The target is the SAM domain of human StAR-related lipid transfer protein 13.

Target sequence: QQEIEAKEACDWLRAAGFPQYAQLYEDSQFPINIVAVKNDHDFLEKDLVEPLCRRLNTLNKCASMKLD

Starting antibody Fv, numbered sequentially along each chain: VH: QITLKESGPTLVKPTQTLTLTCTVSGFSLTDYYVNWIRQPPGKALEWLGVIGKSGFASYNAAFMSRLTITKDNSKNQVVLTMNNMDPVDTATYYCARALGDTNKGVAAYWGQGTLVTVSS VL: DIQMTQSPSSLSASVGDRVTITCKASQDISDQLAWYQQKPGKAPKLLIYDASSLHTGVPDRFSGSGYGTDFTFTISSLQPEDIATYFCQQYYKTPPTFGQGTKLEIK

The predicted pose of the binder on its target:
Amino acid sequence: QQEIEAKEACDWLRAAGFPQYAQLYEDSQFPINIVAVKNDHDFLEKDLVEPLCRRLNTLNKCASMKLD
Amino acid sequence: QITLKESGPTLVKPTQTLTLTCTVSGFSLTDYYVNWIRQPPGKALEWLGVIGKSGFASYNAAFMSRLTITKDNSKNQVVLTMNNMDPVDTATYYCARALGDTNKGVAAYWGQGTLVTVSS
Amino acid sequence: DIQMTQSPSSLSASVGDRVTITCKASQDISDQLAWYQQKPGKAPKLLIYDASSLHTGVPDRFSGSGYGTDFTFTISSLQPEDIATYFCQQYYKTPPTFGQGTKLEIK
Repeated sequence: QQEIEAKEACDWLRAAGFPQYAQLYEDSQFPINIVAVKNDHDFLEKDLVEPLCRRLNTLNKCASMKLD
Repeated sequence: QITLKESGPTLVKPTQTLTLTCTVSGFSLTDYYVNWIRQPPGKALEWLGVIGKSGFASYNAAFMSRLTITKDNSKNQVVLTMNNMDPVDTATYYCARALGDTNKGVAAYWGQGTLVTVSS
Repeated sequence: DIQMTQSPSSLSASVGDRVTITCKASQDISDQLAWYQQKPGKAPKLLIYDASSLHTGVPDRFSGSGYGTDFTFTISSLQPEDIATYFCQQYYKTPPTFGQGTKLEIK
């Protein structure tokens, strides 16, 4: 269930022009500081910032629940 | 007193990885965004990407599969890495400080640039 | 990507002349347009941002106007040191894109 949510979030990230965050998740570099990411993307990608933050939040939750 | 300076190899063979370092002075990398922009000889400028105050980068989709921008705030350095170089990547490469937070794609202060030639 | 088309591609004028360069965006970019000057062998220099705001230290003979898709850059009285190529750039949407440039020469 969490694997499906994480895959869907990573698929969106790749399609939306944020493949680096999908790669960071696969490299076990989550959780990530979403406020810091938002602040660095909120000008040129302002229409995408809210959906980006949603997917990063999903991946943060999935990473924190990756206990057996 | 704001300065930026690009350094790295000036000749690269096809397929090799280019690494360029931008050394900045007169401002903190925690306060301003830094762009990488290139200009092929006789052609228009091409924006490559920008690295933000917190160290997260935005990339031009045309280059993002082989492009990485990172920084070290304590060393005042921004680093461009571009894999799989091709002769069409021959250009003068610039780093440039953004005007401000709301204009992070606007390059207000430029380095002198470094010409990178990609040839066998 | 948003394409930026400049007119003319080159221009010859006399000292004291009024010079006008235009830039057209392939879609609405609001006022998110900058103008740069580039002299041979040198890095570009920012002149104008947000279509009409002069960057610090830029002489007031340089001006810009426009909104949406049609933008104009003007030098009110051409000086010898204004020999350069001039570029527009949009930053409304990633990636920021540049016009092909207008080469300005003095007769």

The structures and binding effects below are computed, so they are plausible estimates rather than measurements.

## Mutant 1: VH G55Y

VH Gly55, in CDR-H2, hydrogen-bonds through its backbone to target Asp40. What happens when it becomes tyrosine?

Prediction: The replacement is predicted to diminish binding, and the starting design remains the reference. The mutant cannot be placed reliably on the target, so its contacts are unknown. Glycine may allow a loop shape or a close approach that tyrosine hinders.

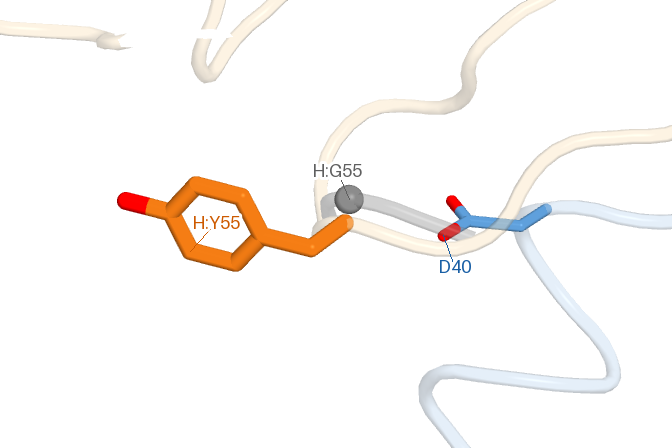
VH G55Y beside target Asp40, with the old residue in gray, the new one in orange and the target in blue. These views use one predicted model apiece and draw its polar contacts as dashes; the text goes by what most predictions agree on, which may be fewer bonds.

## Mutant 2: VL T94H

VL Thr94, in CDR-L3, rests against target Leu44 and Glu45. How does histidine fare here?

Prediction: It is predicted to destabilize the complex and is not kept. His94 retains both contacts and adds a backbone-to-backbone hydrogen bond with target Leu44. However, VH Tyr33, Ser54 and Phe56 lose packing against target Asp40, Ala36 and Ile32, respectively. Accommodating the ring may shift the antibody at the expense of VH.

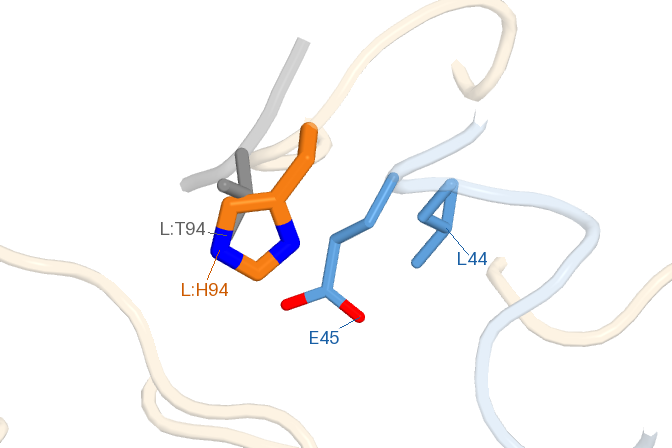
VL T94H with target Leu44 and Glu45.

## Mutant 3: VH K53I+D101V

VH Lys53 makes a backbone hydrogen bond to target Asp40, while VH Asp101 has no lasting target contact. What follows when both become hydrophobic?

Prediction: The pair is predicted to diminish binding slightly, so the reference stands. Ile53 keeps the backbone bond, and Val101 finds no steady partner. VH Thr102 and Asn103 now meet target Phe43, but VH Tyr33 and Met64 lose packing on target Asp40 and Pro19. The small cost cannot be assigned to either replacement.

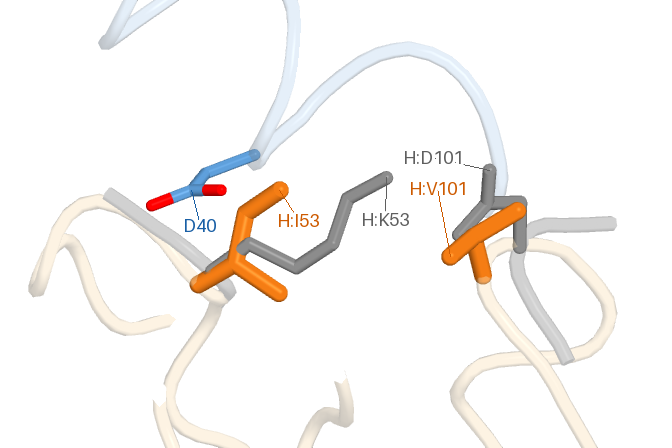
VH K53I+D101V with target Asp40.

## Mutant 4: VH K104F

VH Lys104, in CDR-H3, lies against target Phe43. What does phenylalanine do in its place?

Prediction: This mutant is predicted to destabilize the complex and is set aside. Phe104 settles against target Asp42 and Leu44 instead of Phe43, with a backbone hydrogen bond to Asp42. VH Trp47 and VL Pro96 both lose target Leu44, suggesting that the ring displaces existing packing.

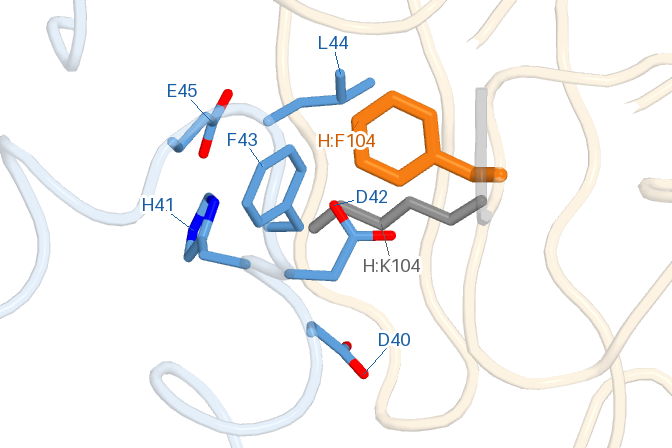
VH K104F with the target stretch from Asp40 to Glu45.

## Mutant 5: VH F56Y+N103H

VH Phe56 sits against target Tyr21, Ile32, Ala36, Val37 and Asp40, with a backbone hydrogen bond to Asp40. VH Asn103 only grazes target Phe43. How do tyrosine and histidine compare?

Prediction: Together they are predicted to boost binding, and this mutant becomes the reference. Tyr56 keeps the same contacts, and His103 has no stable ones. Elsewhere, VH Lys104 trades target Phe43 for a hydrogen bond to the Asp42 backbone, VH Thr102 takes up Phe43, and VL Gln32 bonds to target Lys46. A rearranged CDR-H3 may explain the gain, but neither replacement can be credited alone.

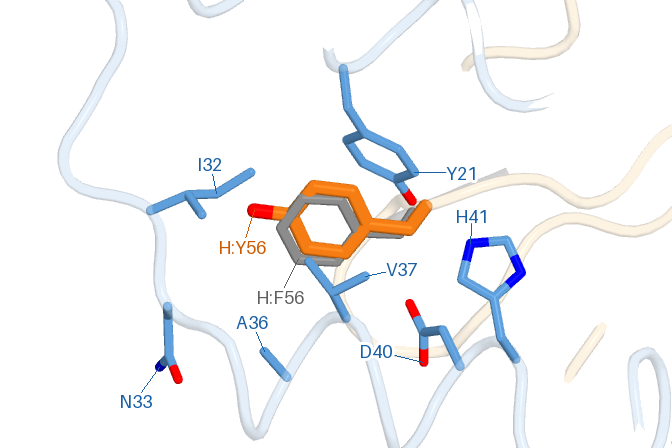
VH F56Y among target residues including Tyr21, Ile32, Ala36, Val37 and Asp40.

## Mutant 6: VH Y33E+K53N

VH Tyr33, in CDR-H1, hydrogen-bonds to the target's Asn39 backbone and to Asp40, against which it also packs. The VH Lys53 backbone bonds to the same aspartate. What is the effect of glutamate and asparagine here?

Prediction: The combination is predicted to destabilize the complex severely and is dropped. Asn53 preserves the backbone bond, but Glu33 has no steady contact, and VH Lys104 exchanges its bonds to the target's Asp40 and Asp42 backbone for a salt bridge with Asp42. A carboxylate probably suits this acidic surface poorly, although Asn53 may share the cost.

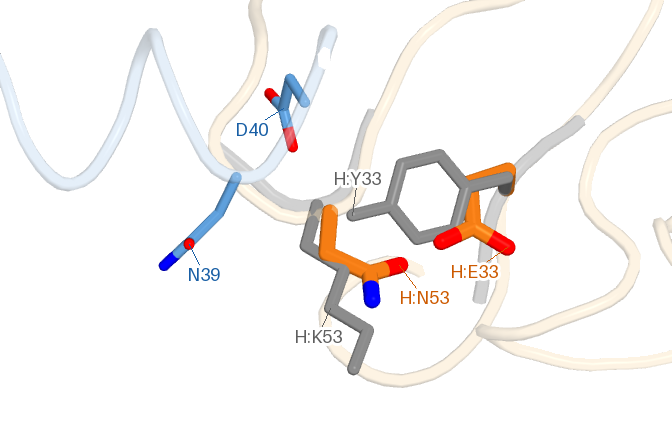
VH Y33E+K53N with target Asn39 and Asp40.

## Mutant 7: VH Y33P+Y56F

VH Tyr33 bonds to target Asn39 and Asp40, and VH Tyr56 covers the patch around target Val37. What if the first becomes proline and the second returns to phenylalanine?

Prediction: Binding is predicted to stay about the same, and the reference is retained. Phe56 keeps the tyrosine's contacts, while Pro33 has no persistent ones. VH Tyr59 gains target Gln20, and VH His103 gains target Phe43, which may compensate. In this combination, at least, both the Tyr33 side chain and the Tyr56 hydroxyl appear dispensable.

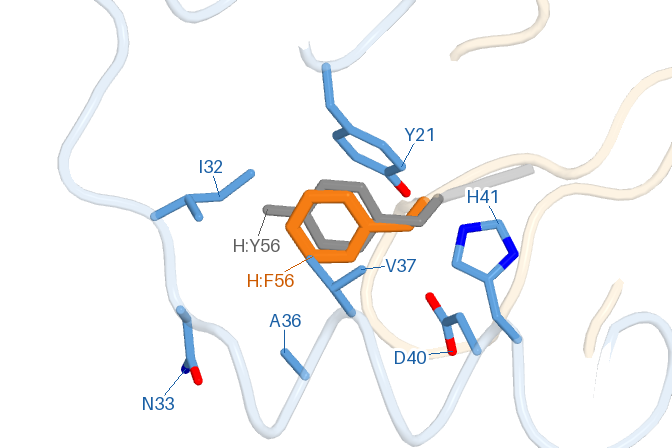
VH Y56F among target residues including Tyr21, Ile32, Ala36, Val37 and Asp40.

## Mutant 8: VL Y92K

VL Tyr92, in CDR-L3, leans on target Lys46. How does the complex respond to lysine here?

Prediction: Its predicted stability is essentially unchanged, and the replacement is not adopted. Lys92 makes no steady contact, and VL Gln32 loses its bond to target Lys46, while VL Pro96 regains target Leu44. The Lys46 contacts seem to be minor or replaceable in this background.

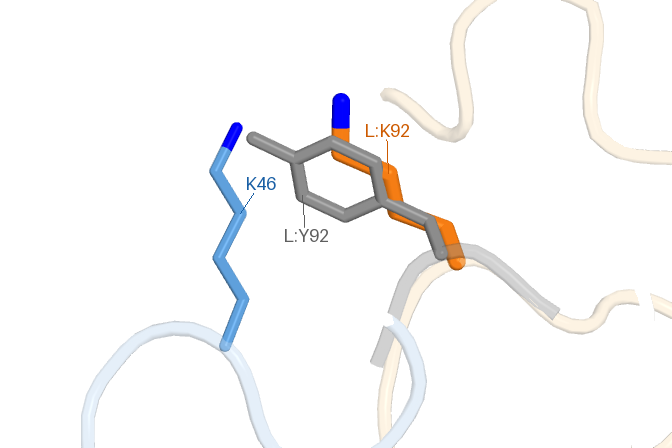
VL Y92K with target Lys46.

## Mutant 9: VH T102R

VH Thr102, in CDR-H3, touches target Phe43. What does arginine change?

Prediction: Arginine is predicted to stabilize the complex slightly and joins the reference. It touches the same phenylalanine, with no changes elsewhere, so the contacts do not explain the gain. Its positive charge may complement the nearby target Asp40 and Asp42.

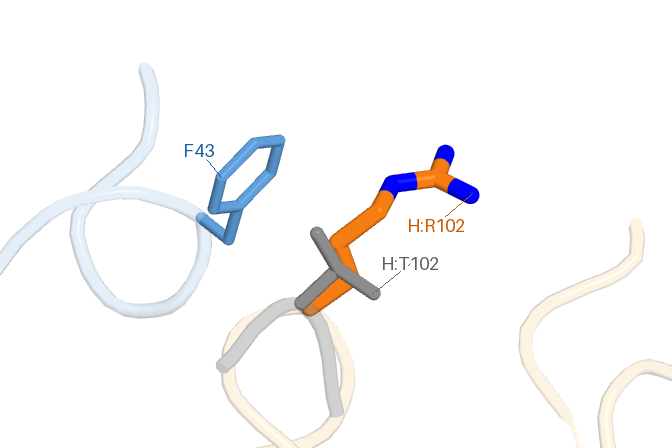
VH T102R with target Phe43.

## Mutant 10: VH R102W

VH Arg102 now lies against target Phe43. How does tryptophan compare?

Prediction: Tryptophan is predicted to diminish binding, so arginine stays. Trp102 still meets target Phe43, while target Leu44 loses VH Trp47 and gains VH Ser58. A bulky, rigid ring may disturb the neighboring packing, and it lacks arginine's charge.

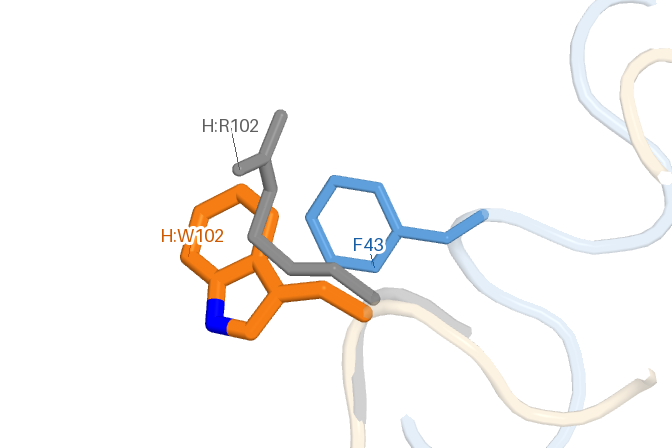
VH R102W with target Phe43.

## Mutant 11: VH Y56V

VH Tyr56 contacts target Tyr21, Ile32, Ala36, Val37 and Asp40. What happens with the smaller, branched valine?

Prediction: This replacement is predicted to destabilize the complex greatly and is discarded. No dependable binding arrangement emerges. Since phenylalanine and tyrosine both span this largely hydrophobic patch, valine is probably too short to cover it.

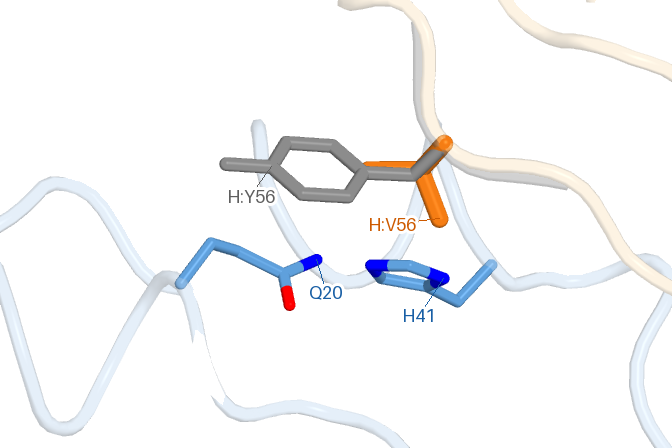
VH Y56V with target Gln20 and His41, the old binder superimposed on the new pose.

## Mutant 12: VH S54Y

VH Ser54, in CDR-H2, touches target Ala36 and makes a backbone hydrogen bond to target Asp40. What does tyrosine do here?

Prediction: It is predicted to boost binding slightly, giving a new reference. Tyr54 keeps both interactions and extends its packing to target Asn39 and Asp40. The ring likely covers more of the helix surface without disturbing the backbone bond.

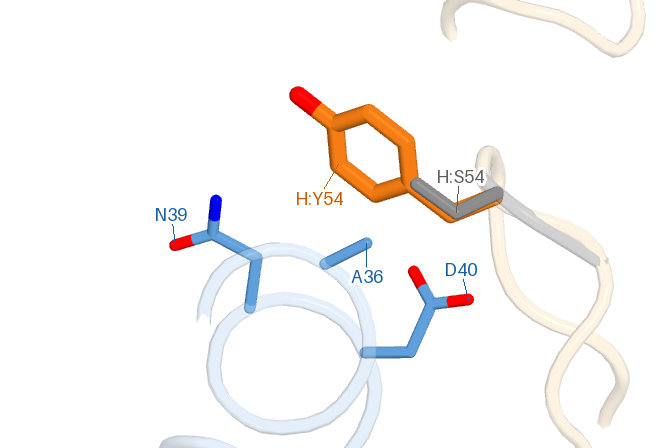
VH S54Y with target Ala36, Asn39 and Asp40.

## Mutant 13: VH Y33K

VH Tyr33 still bonds to the target's Asn39 backbone and to Asp40, where it also packs. What results from a lysine?

Prediction: The mutant is predicted to diminish binding and is not carried forward. Lys33 touches target Asp40 and bonds to its backbone, but the Asn39 bond disappears. VH Lys104 loses its own bond to the Asp40 backbone, and VH Arg102 and Trp47 leave target Phe43 and Leu44. Mutant 6 shows a similar Lys104 shift, so either charge at position 33 may unsettle CDR-H3.

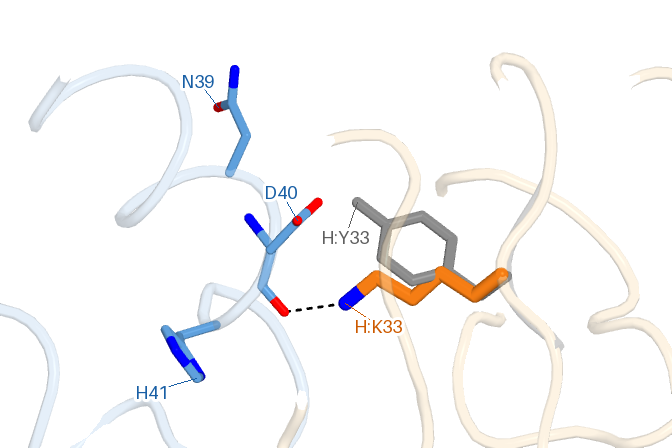
VH Y33K with target Asn39, Asp40 and His41.

## Mutant 14: VH R102T

VH Arg102 rests on target Phe43. With VH Tyr54 present, what does a return to threonine do?

Prediction: The reversal is predicted to destabilize the complex, though with some doubt, and arginine is kept. Thr102 maintains the Phe43 contact, while VL Tyr92 loses target Lys46. The direction agrees with mutant 9 and with a modest benefit from positive charge.

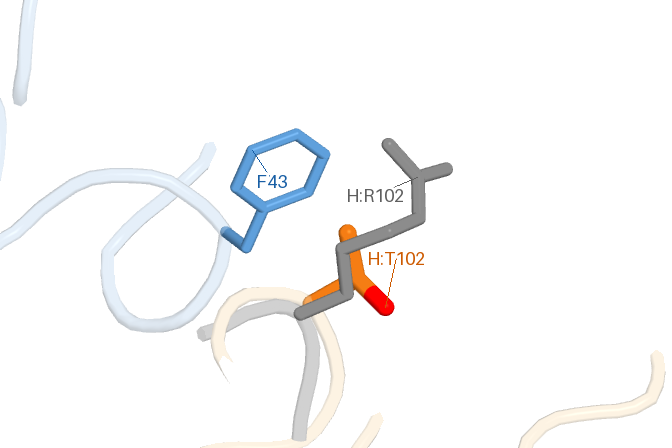
VH R102T with target Phe43.

## Mutant 15: VH Y54S + VL Y92K

VH Tyr54 lies along target Ala36, Asn39 and Asp40, and VL Tyr92 touches target Lys46. What happens when they become serine and lysine?

Prediction: The pair is predicted to diminish binding sharply, leaving the reference in place. Ser54 keeps only the Ala36 contact and the backbone bond to Asp40, and Lys92 merely brushes target Phe43 and Leu44. VH Trp47 loses target Leu44, and VH Lys104 loses its bond to the target's Asp40 backbone. These positions mattered little separately in mutants 8 and 12, so their effects seem to depend on the surrounding sequence.

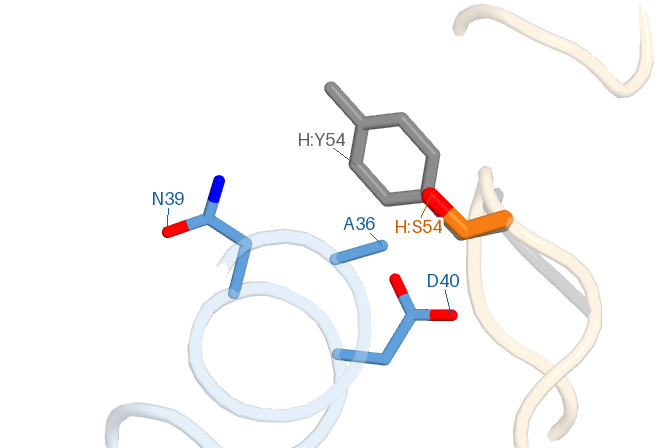
VH Y54S with target Ala36, Asn39 and Asp40.

## What the target asks of a binder

The best design overall is mutant 12, carrying VH S54Y+F56Y+T102R+N103H. Together these replacements are predicted to boost binding greatly over the start, with a confidently modelled interface.

Final sequence: VH: QITLKESGPTLVKPTQTLTLTCTVSGFSLTDYYVNWIRQPPGKALEWLGVIGKYGYASYNAAFMSRLTITKDNSKNQVVLTMNNMDPVDTATYYCARALGDRHKGVAAYWGQGTLVTVSS VL: DIQMTQSPSSLSASVGDRVTITCKASQDISDQLAWYQQKPGKAPKLLIYDASSLHTGVPDRFSGSGYGTDFTFTISSLQPEDIATYFCQQYYKTPPTFGQGTKLEIK

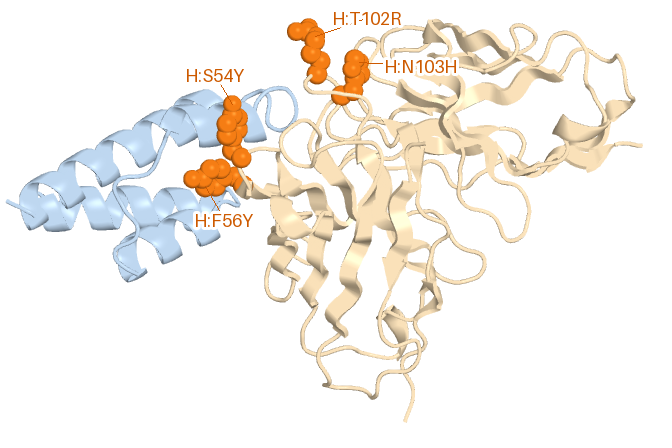
The final complex, with the target in pale blue, the binder in pale orange and the side chains that differ from the start as orange spheres.

The predictions favor an interface centered on target Asp40, held by the backbone of VH residues 53 to 56 and by VH Tyr33. They favor an aromatic ring at VH 56 for the patch formed by target Tyr21, Ile32, Ala36 and Val37, glycine at VH 55, and lysine at VH 104 to bond with the target backbone. Smaller gains come from tyrosine at VH 54 along the helix and arginine at VH 102 against target Phe43. Around this core, VH Trp47 and VL Thr94 hold target Leu44, and VH Ser58 bonds to target His41 and Glu45.

The predictions disfavor shrinking VH 56 to valine, placing a charge at VH 33, and giving up VH Tyr54 and VL Tyr92 together. They also disfavor the rings tried at VH 55, 102 and 104 and at VL 94, where added bulk tends to cost interactions elsewhere.